Target, a HigA-like antitoxin from Gammaproteobacteria: MISRHPGGIIRRRYLEPLKLTMTDLAEAMGVSLSSVSRVVNEKAELTSEMALRLSHVIGGTPEMWVGLQTAYSLEKAKAEFSAEGLKRLNPALGEEAAA

Starting antibody Fv: VH: EVQLVQSGAEVKKPGESLKISCKGSGYNFMFATIGWVRQMPGKGLEWMGDILPELGLIYYSEKFKVQVTISADKSISTAYLQWSSLKASDTAMYYCARMNLGTDFGFDYWGQGTLVTVSS VL: DIVMTQTPLSLSVTPGQPASISCRSSQSLLFSNGNQLLHWYLQKPGQSPQLLIYEASNRFEGVPDRFSGSGSGTDFTLKISRVEAEDVGVYYCMQDLAFPQTFGQGTKVEIK

Predicted structure:
Amino acid sequence: MISRHPGGIIRRRYLEPLKLTMTDLAEAMGVSLSSVSRVVNEKAELTSEMALRLSHVIGGTPEMWVGLQTAYSLEKAKAEFSAEGLKRLNPALGEEAAA
Amino acid sequence: EVQLVQSGAEVKKPGESLKISCKGSGYNFMFATIGWVRQMPGKGLEWMGDILPELGLIYYSEKFKVQVTISADKSISTAYLQWSSLKASDTAMYYCARMNLGTDFGFDYWGQGTLVTVSS
Amino acid sequence: DIVMTQTPLSLSVTPGQPASISCRSSQSLLFSNGNQLLHWYLQKPGQSPQLLIYEASNRFEGVPDRFSGSGSGTDFTLKISRVEAEDVGVYYCMQDLAFPQTFGQGTKVEIK
Repeated sequence: MISRHPGGIIRRRYLEPLKLTMTDLAEAMGVSLSSVSRVVNEKAELTSEMALRLSHVIGGTPEMWVGLQTAYSLEKAKAEFSAEGLKRLNPALGEEAAA
Repeated sequence: EVQLVQSGAEVKKPGESLKISCKGSGYNFMFATIGWVRQMPGKGLEWMGDILPELGLIYYSEKFKVQVTISADKSISTAYLQWSSLKASDTAMYYCARMNLGTDFGFDYWGQGTLVTVSS
Repeated sequence: DIVMTQTPLSLSVTPGQPASISCRSSQSLLFSNGNQLLHWYLQKPGQSPQLLIYEASNRFEGVPDRFSGSGSGTDFTLKISRVEAEDVGVYYCMQDLAFPQTFGQGTKVEIK
């Protein structure tokens, strides 16, 4: 695996070095501990709304946080993806749909 | 491909200021962590600090915290290490190294190093 | 600070023979996601360090398969199954669990 879920990054690069808890983060973000916990434990996607709150509270930009989540989600989807049976409609792509 | 290119060797006198640079290419700087590592002549590697430019964070080793300033310019994908007043004991090789936040493999690509010589 | 201790500090190897380097940390390097946050680097003479092994056992891209890493918790090992002339240099372990990140003292590998 070459893309990390942003939850692990939040834990390792923010919470632990700054000696903050998930409770501290949830309180600062104005969200439930459950919502923070699911993201930090990599059980839920970091949504755009959470990214906005997170960037305000601990830094970074919403674009950075959403970008990390997107890279992770796309990598995970690619690992199980098959183009078999798909058709190309754009002539510039050629006719090869299945590999 | 991924490259980190550092500024050239420096010969300085004690008390002078210095700012050295590390320019990255071949990757998205938005996800970069840039670390600075010192190697004194004939000695091992010492971590000095990290900058996470997009995150707005700078972590310093306590040993170096008051001796150097780490900074970055995101618009040109460049990190900096600077001294306001060099000492002879600052004579060393200084490396920059990258960590990608998305992959998080530690310092996976390193600059070529900048030799700093401080002598009276 | 997490102290990283390498043994031996120097190793003289006949070409083609195996080599083994130990790294011990003063506390566990296991992160909450199950990863061992221990990395191995090689610094060849006159060159920058290069990543060999990340997270204790994963070979970085382009690293020959004669290099392997193992271990967990506080005890880690780098092995070279058959040392070649190009493998000469100083090997460092580094912990990436806690700030400040710390390196072992280095193990100098030479051909005899």

Binder residues carry H: (heavy chain) or L: (light chain) and are numbered sequentially along each chain; target residues have no prefix. The site is largely helical. On its basic side, Arg12 and Arg13 form salt bridges with H:Asp104 and L:Asp96, and Arg4 with L:Glu55. On its nonpolar side, Met64, Trp65, Gly67 and Leu68 form a patch covered by H:Met30, H:Phe31 and H:Leu55.

All structures and effects on binding are computed, not measured. Each mutant is compared with its parent, the best design up to that point.

Swapping H:Gly102 to Asp and H:Phe105 to Trp reduces predicted binding. In the parent, these CDR-H3 residues make a backbone hydrogen bond to Arg4 and pack against Ile2, respectively. The mutant cannot be placed reliably, so the cause is unresolved.

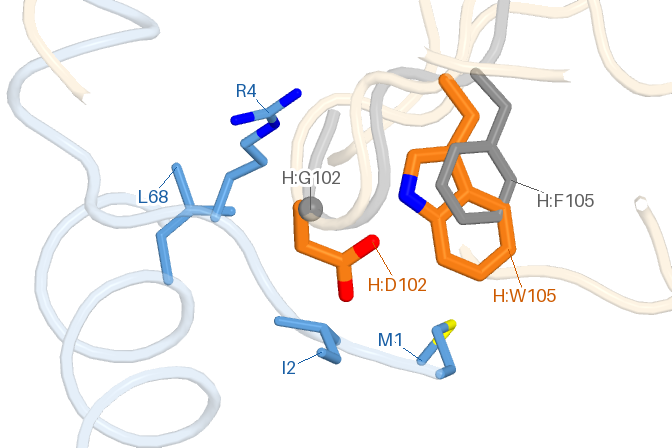
H:Gly102 to Asp and H:Phe105 to Trp near Ile2 and Arg4, with old side chains gray, new ones orange and target residues blue. Dashes in these pictures mark polar contacts in a single prediction; some don't hold up in repeat predictions, and the text doesn't count them.

For H:Phe31 to Leu with H:Thr103 to Asp, the prediction is severe impairment. The parent's CDR-H1 ring spans Met64, Gly67 and Leu68, and the threonine backbone bonds to Arg4. Leucine may cover that patch less well, but no dependable model confirms this.

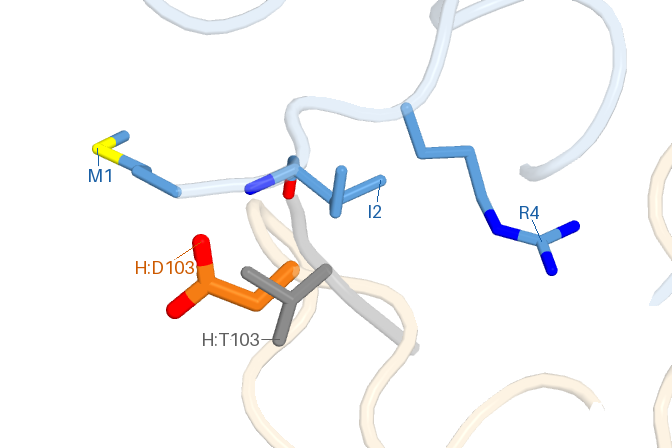
H:Thr103 to Asp beside Met1, Ile2 and Arg4.

H:Gly102 to Tyr shows no real departure from the parent in predicted affinity. The backbone bond to Arg4 persists, and the ring adds packing on Leu68 and Ala71. There is evidently room for a large side chain, but the swap is not kept.

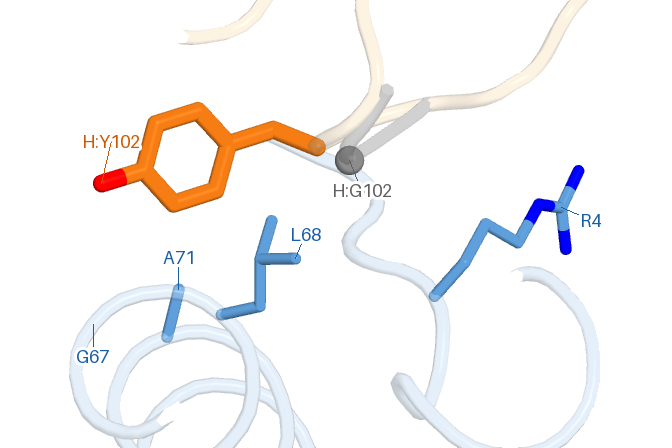
H:Gly102 to Tyr with Arg4, Leu68 and Ala71.

H:Met30 to Trp with H:Glu54 to Ile appears detrimental to modelled binding. Both original residues lie against Met64, and the glutamate hydrogen-bonds to Thr61. An isoleucine side chain cannot make that bond, although the mutant's pose is uncertain and tryptophan's bulk could also be responsible.

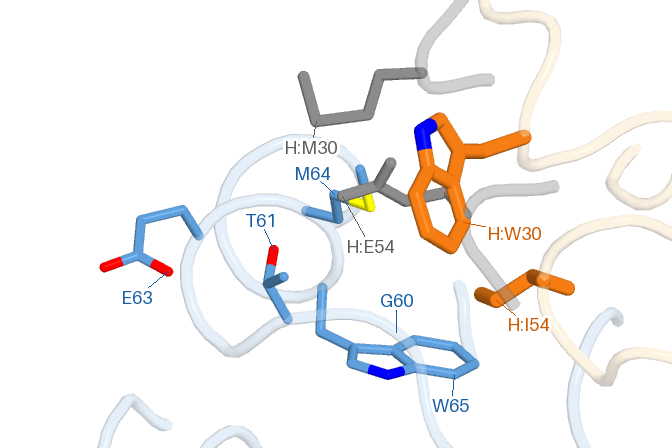
H:Met30 to Trp and H:Glu54 to Ile around Thr61 and Met64.

Combining H:Gly102 to Tyr and L:Leu37 to Gln leaves predicted affinity flat. The tyrosine keeps the Arg4 bond and reaches Gly67, Leu68 and Ala71, while glutamine gives up most of leucine's packing on Arg12. L:Tyr54 also meets Ile2. The parent stays.

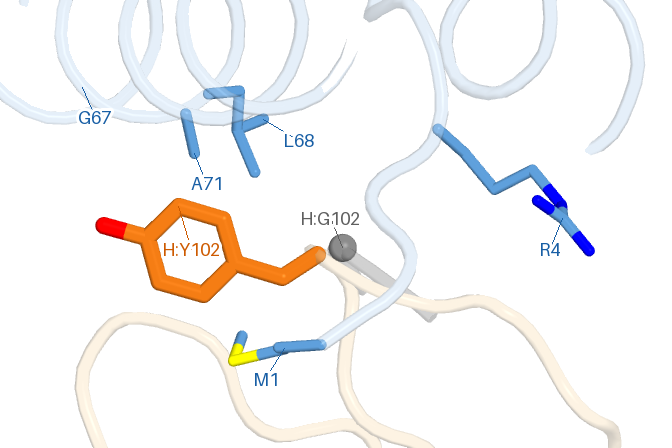
H:Gly102 to Tyr with Arg4, Gly67, Leu68 and Ala71.

After H:Gly102 to Leu and L:Ser32 to Phe, the binder is predicted to hold the target more tightly. Leucine retains the Arg4 backbone bond and adds contact with Leu68. In CDR-L1, where serine only grazes Arg11, phenylalanine lies against Arg11, Asn41 and Glu42. H:Asp104 also gains packing on Ile9. Greater surface burial is a plausible reason, though neither swap is tested alone. Both are carried forward.

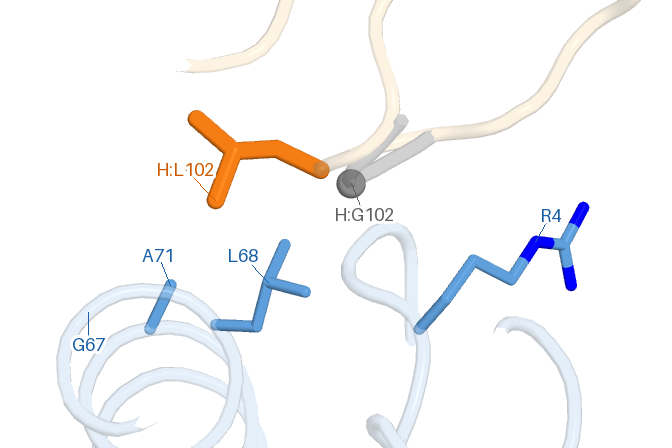
H:Gly102 to Leu near Arg4 and Leu68.

Swapping H:Leu101 to Gly and L:Asp96 to Ser greatly reduces predicted binding. Glycine loses the packing on Ile9. Serine keeps the backbone bond to Arg12 but, being uncharged, forfeits the salt bridges to Arg12 and Arg13. The disturbance reaches CDR-H2, where H:Glu54 loses its bonds to Gly60 and Thr61, and H:Leu55 trades Trp65 for Tyr14.

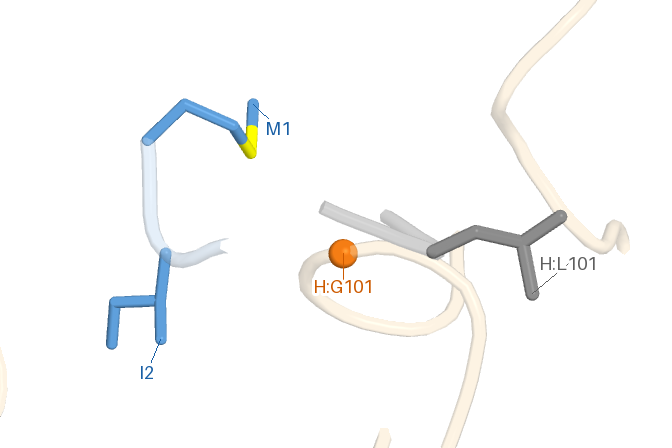
H:Leu101 to Gly with Met1 and Ile2, the old binder superimposed on the new pose.

For H:Leu101 to Arg alone, severe impairment is expected. The leucine rests on Ile9, close to Arg12 and Arg13. With no trustworthy pose for the mutant, one can only infer that a positive charge suits neither this nonpolar contact nor its basic surroundings.

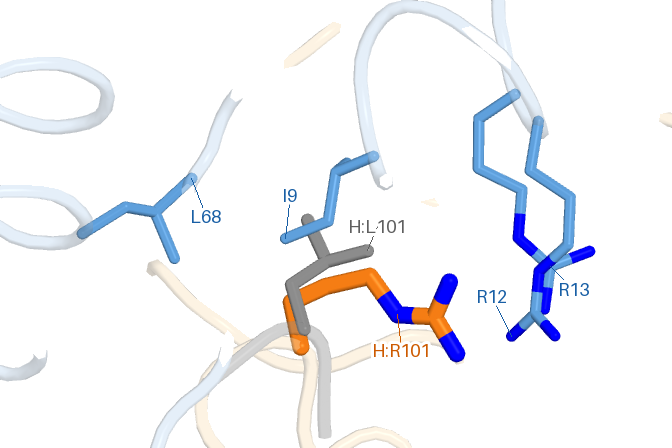
H:Leu101 to Arg among Ile9, Arg12, Arg13 and Leu68.

H:Phe31 to Thr with H:Leu52 to Glu shows a steep decline in computed affinity. The parent residues pack against the Met64 patch and Arg13, respectively. Glutamate could in principle pair with Arg13, but the mutant has no reliable pose, and lost hydrophobic packing may outweigh any such attraction.

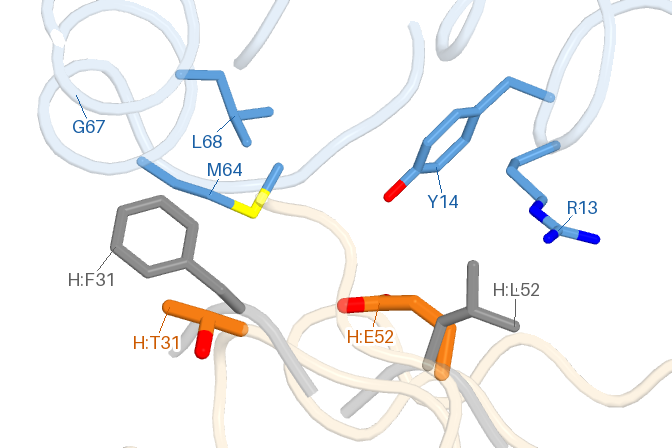
H:Phe31 to Thr and H:Leu52 to Glu with Arg13, Met64 and Leu68.

H:Phe31 to Ile with L:Asp96 to Glu appears highly detrimental to predicted binding. One swap removes the ring over Met64, Gly67 and Leu68, and the other lengthens the acid serving Arg12 and Arg13. The new contacts cannot be assigned with confidence.

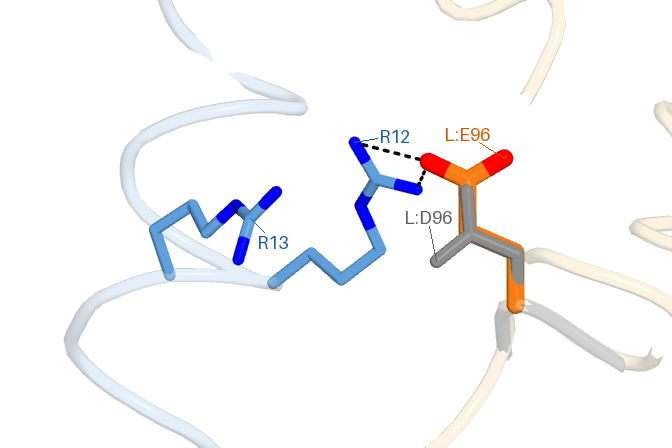
L:Asp96 to Glu beside Arg12 and Arg13.

With H:Leu55 to Tyr and L:Asp96 to Glu, predicted affinity goes down. Tyrosine keeps Met64 but contacts Gly60 in place of Trp65. Glutamate preserves the salt bridges yet loses the backbone bond to Arg12. The bond from H:Glu54 to Gly60 and the packing of H:Asp104 on Ile9 also disappear, suggesting that one or both larger side chains disturb the fit.

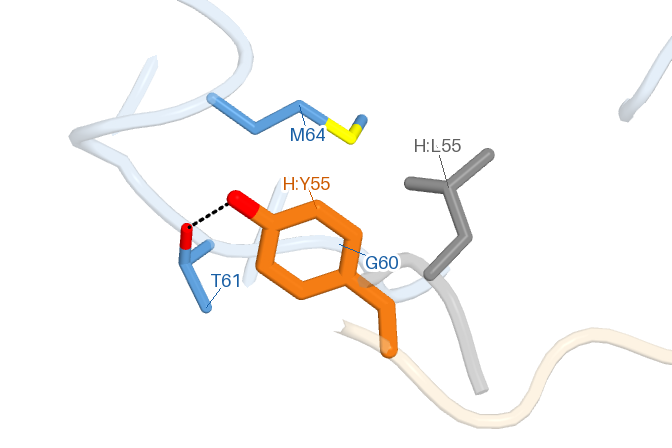
H:Leu55 to Tyr near Gly60, Thr61 and Met64, the old binder superimposed on the new pose.

After H:Met99 to Thr, the binder is expected to grip more tightly than the parent. Methionine packs against Arg13, whereas threonine hardly reaches it. Arg13 now forms a salt bridge with H:Asp50 instead of L:Asp96, and H:Leu55 gains contact with Gly59. The shorter side chain may give the arginine room to reach this new partner. The mutant becomes the parent.

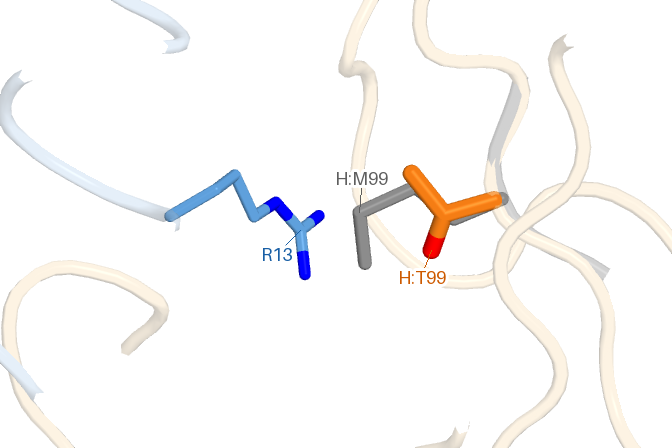
H:Met99 to Thr beside Arg13.

Swapping L:Phe31 to Leu and L:Asn35 to His sharply reduces predicted binding. Phenylalanine covers Gly8, Arg11 and Arg12, of which leucine retains only Arg12. Histidine packs on Arg4, which asparagine merely brushes, and L:Asn33 gains a hydrogen bond to Glu42. The cost could lie in the lost ring or in placing histidine against an arginine.

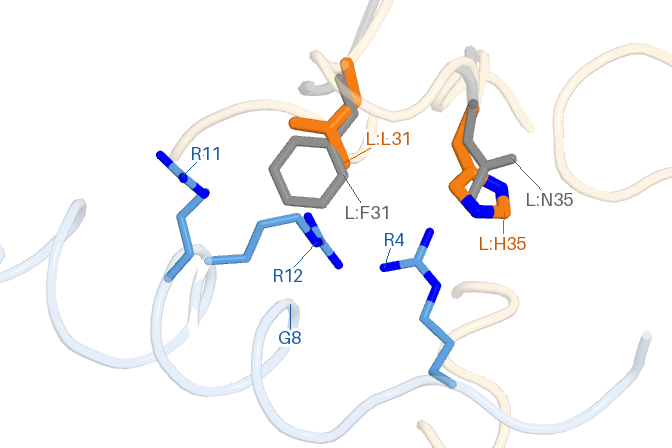
L:Phe31 to Leu and L:Asn35 to His with Arg4, Gly8, Arg11 and Arg12.

For H:Thr99 to Phe, the prediction is impaired binding. The ring restores packing on Arg13, which returns to L:Asp96 and loses both its H:Asp50 salt bridge and its contact with H:Leu52. This supports the inference that space at position 99 is worth more than direct contact.

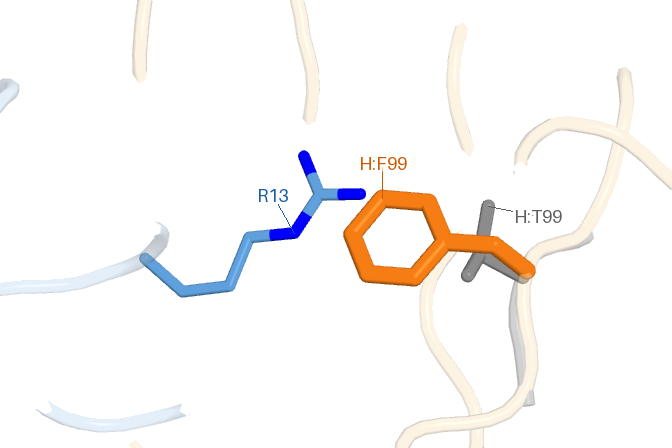
H:Thr99 to Phe beside Arg13.

L:Gln101 to Tyr shows essentially the parent's computed affinity. Tyrosine hydrogen-bonds to Arg12 and Arg13, which glutamine scarcely contacts, and H:Thr103 picks up Met1. The contacts do not explain the lack of gain, and glutamine stays.

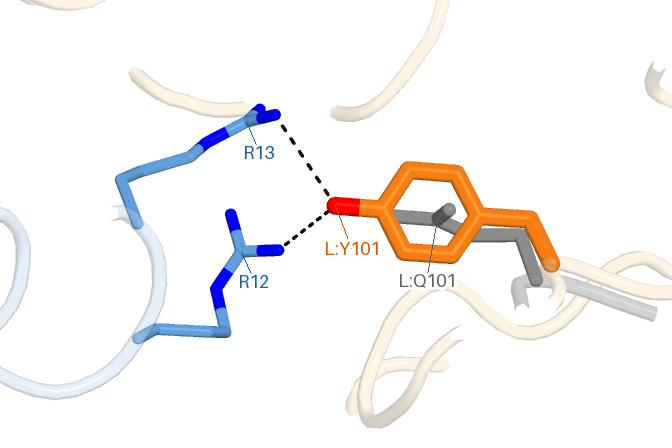
L:Gln101 to Tyr with Arg12 and Arg13.

L:Phe99 to Val appears inconsequential for predicted binding. Valine packs on Pro17 as phenylalanine does, although L:Leu37 loses contact with Arg12. This CDR-L3 position seems not to need a ring. The parent is retained.

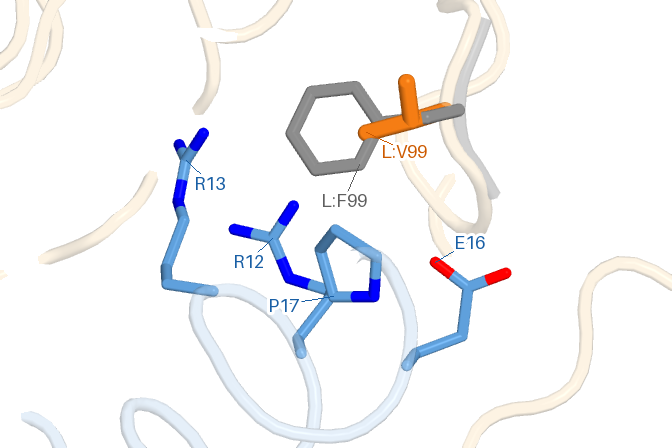
L:Phe99 to Val near Glu16 and Pro17.

With H:Leu52 to Trp and L:Phe31 to His, predicted affinity goes far up. Leucine contacts only Arg13, whereas tryptophan spans Ile9, Arg13 and Trp65, linking the basic and nonpolar sides of the site. Histidine gives up Gly8 and Arg11, keeps Arg12, and adds packing and a hydrogen bond with Glu16. H:Leu55 gains Tyr14, Ile58 and Gly60, while H:Leu101 loses Ile9 and L:Phe32 loses Asn41 and Glu42. The broader packing, the new polar bond or both may account for the improvement. Both swaps are kept.

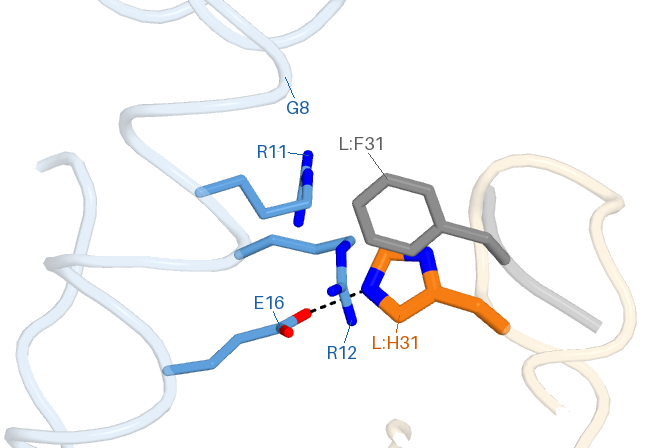
L:Phe31 to His with Gly8, Arg11, Arg12 and Glu16.

After H:Phe105 to Ile and L:Phe32 to Tyr, the modelled binder holds on about as tightly as the parent. The respective contacts with Ile2 and Arg11 persist, and H:Thr103 also meets Ile2. The replacements seem to do the same jobs, and neither is adopted.

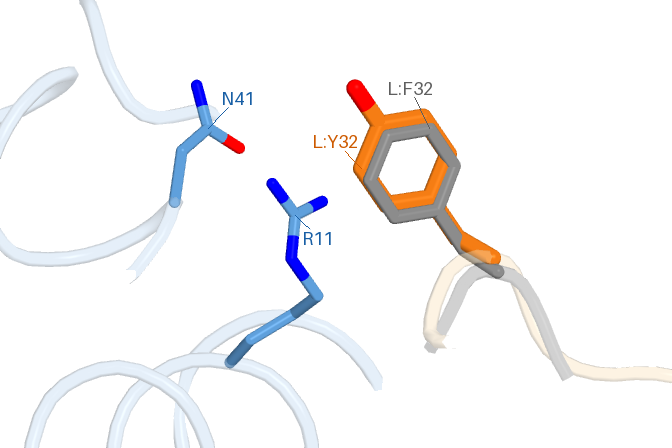
L:Phe32 to Tyr beside Arg11 and Asn41.

The best design overall carries H:Trp52, H:Thr99, H:Leu102, L:His31 and L:Phe32. Its interface is confidently modelled, and its predicted binding is far better than that of the start.

Final sequence: VH: EVQLVQSGAEVKKPGESLKISCKGSGYNFMFATIGWVRQMPGKGLEWMGDIWPELGLIYYSEKFKVQVTISADKSISTAYLQWSSLKASDTAMYYCARTNLLTDFGFDYWGQGTLVTVSS VL: DIVMTQTPLSLSVTPGQPASISCRSSQSLLHFNGNQLLHWYLQKPGQSPQLLIYEASNRFEGVPDRFSGSGSGTDFTLKISRVEAEDVGVYYCMQDLAFPQTFGQGTKVEIK

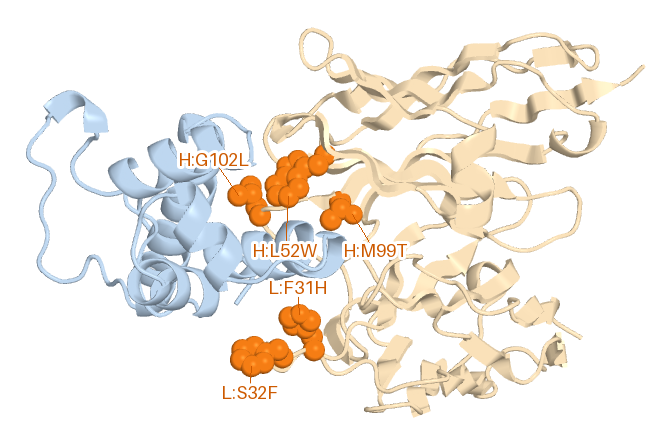
The whole final complex, with the target pale blue, the binder pale orange and side chains that differ from the start as orange spheres.

Against this target, the predictions favor acids facing the arginines: L:Glu55 at Arg4, and H:Asp104 and L:Asp96 at Arg12 and Arg13, with a small residue at H:99 leaving room around Arg13. They favor hydrophobic cover of the Met64 patch by H:Phe31 and H:Leu55. Tryptophan at H:52 with a hydrogen-bonding histidine at L:31 is strongly favored as a pair, and leucine at H:102 with an aromatic at L:32 also helps. Smaller hydrophobic residues appear tolerated at H:105 and L:99.

The predictions disfavor arginine in place of H:Leu101 and bulk at H:99. Every mutant replacing H:Phe31, H:Glu54, H:Leu55 or L:Asp96 also fares worse, though each carries a second swap. Extra contacts alone, as with tyrosine at H:102 or L:101, do not ensure tighter predicted binding.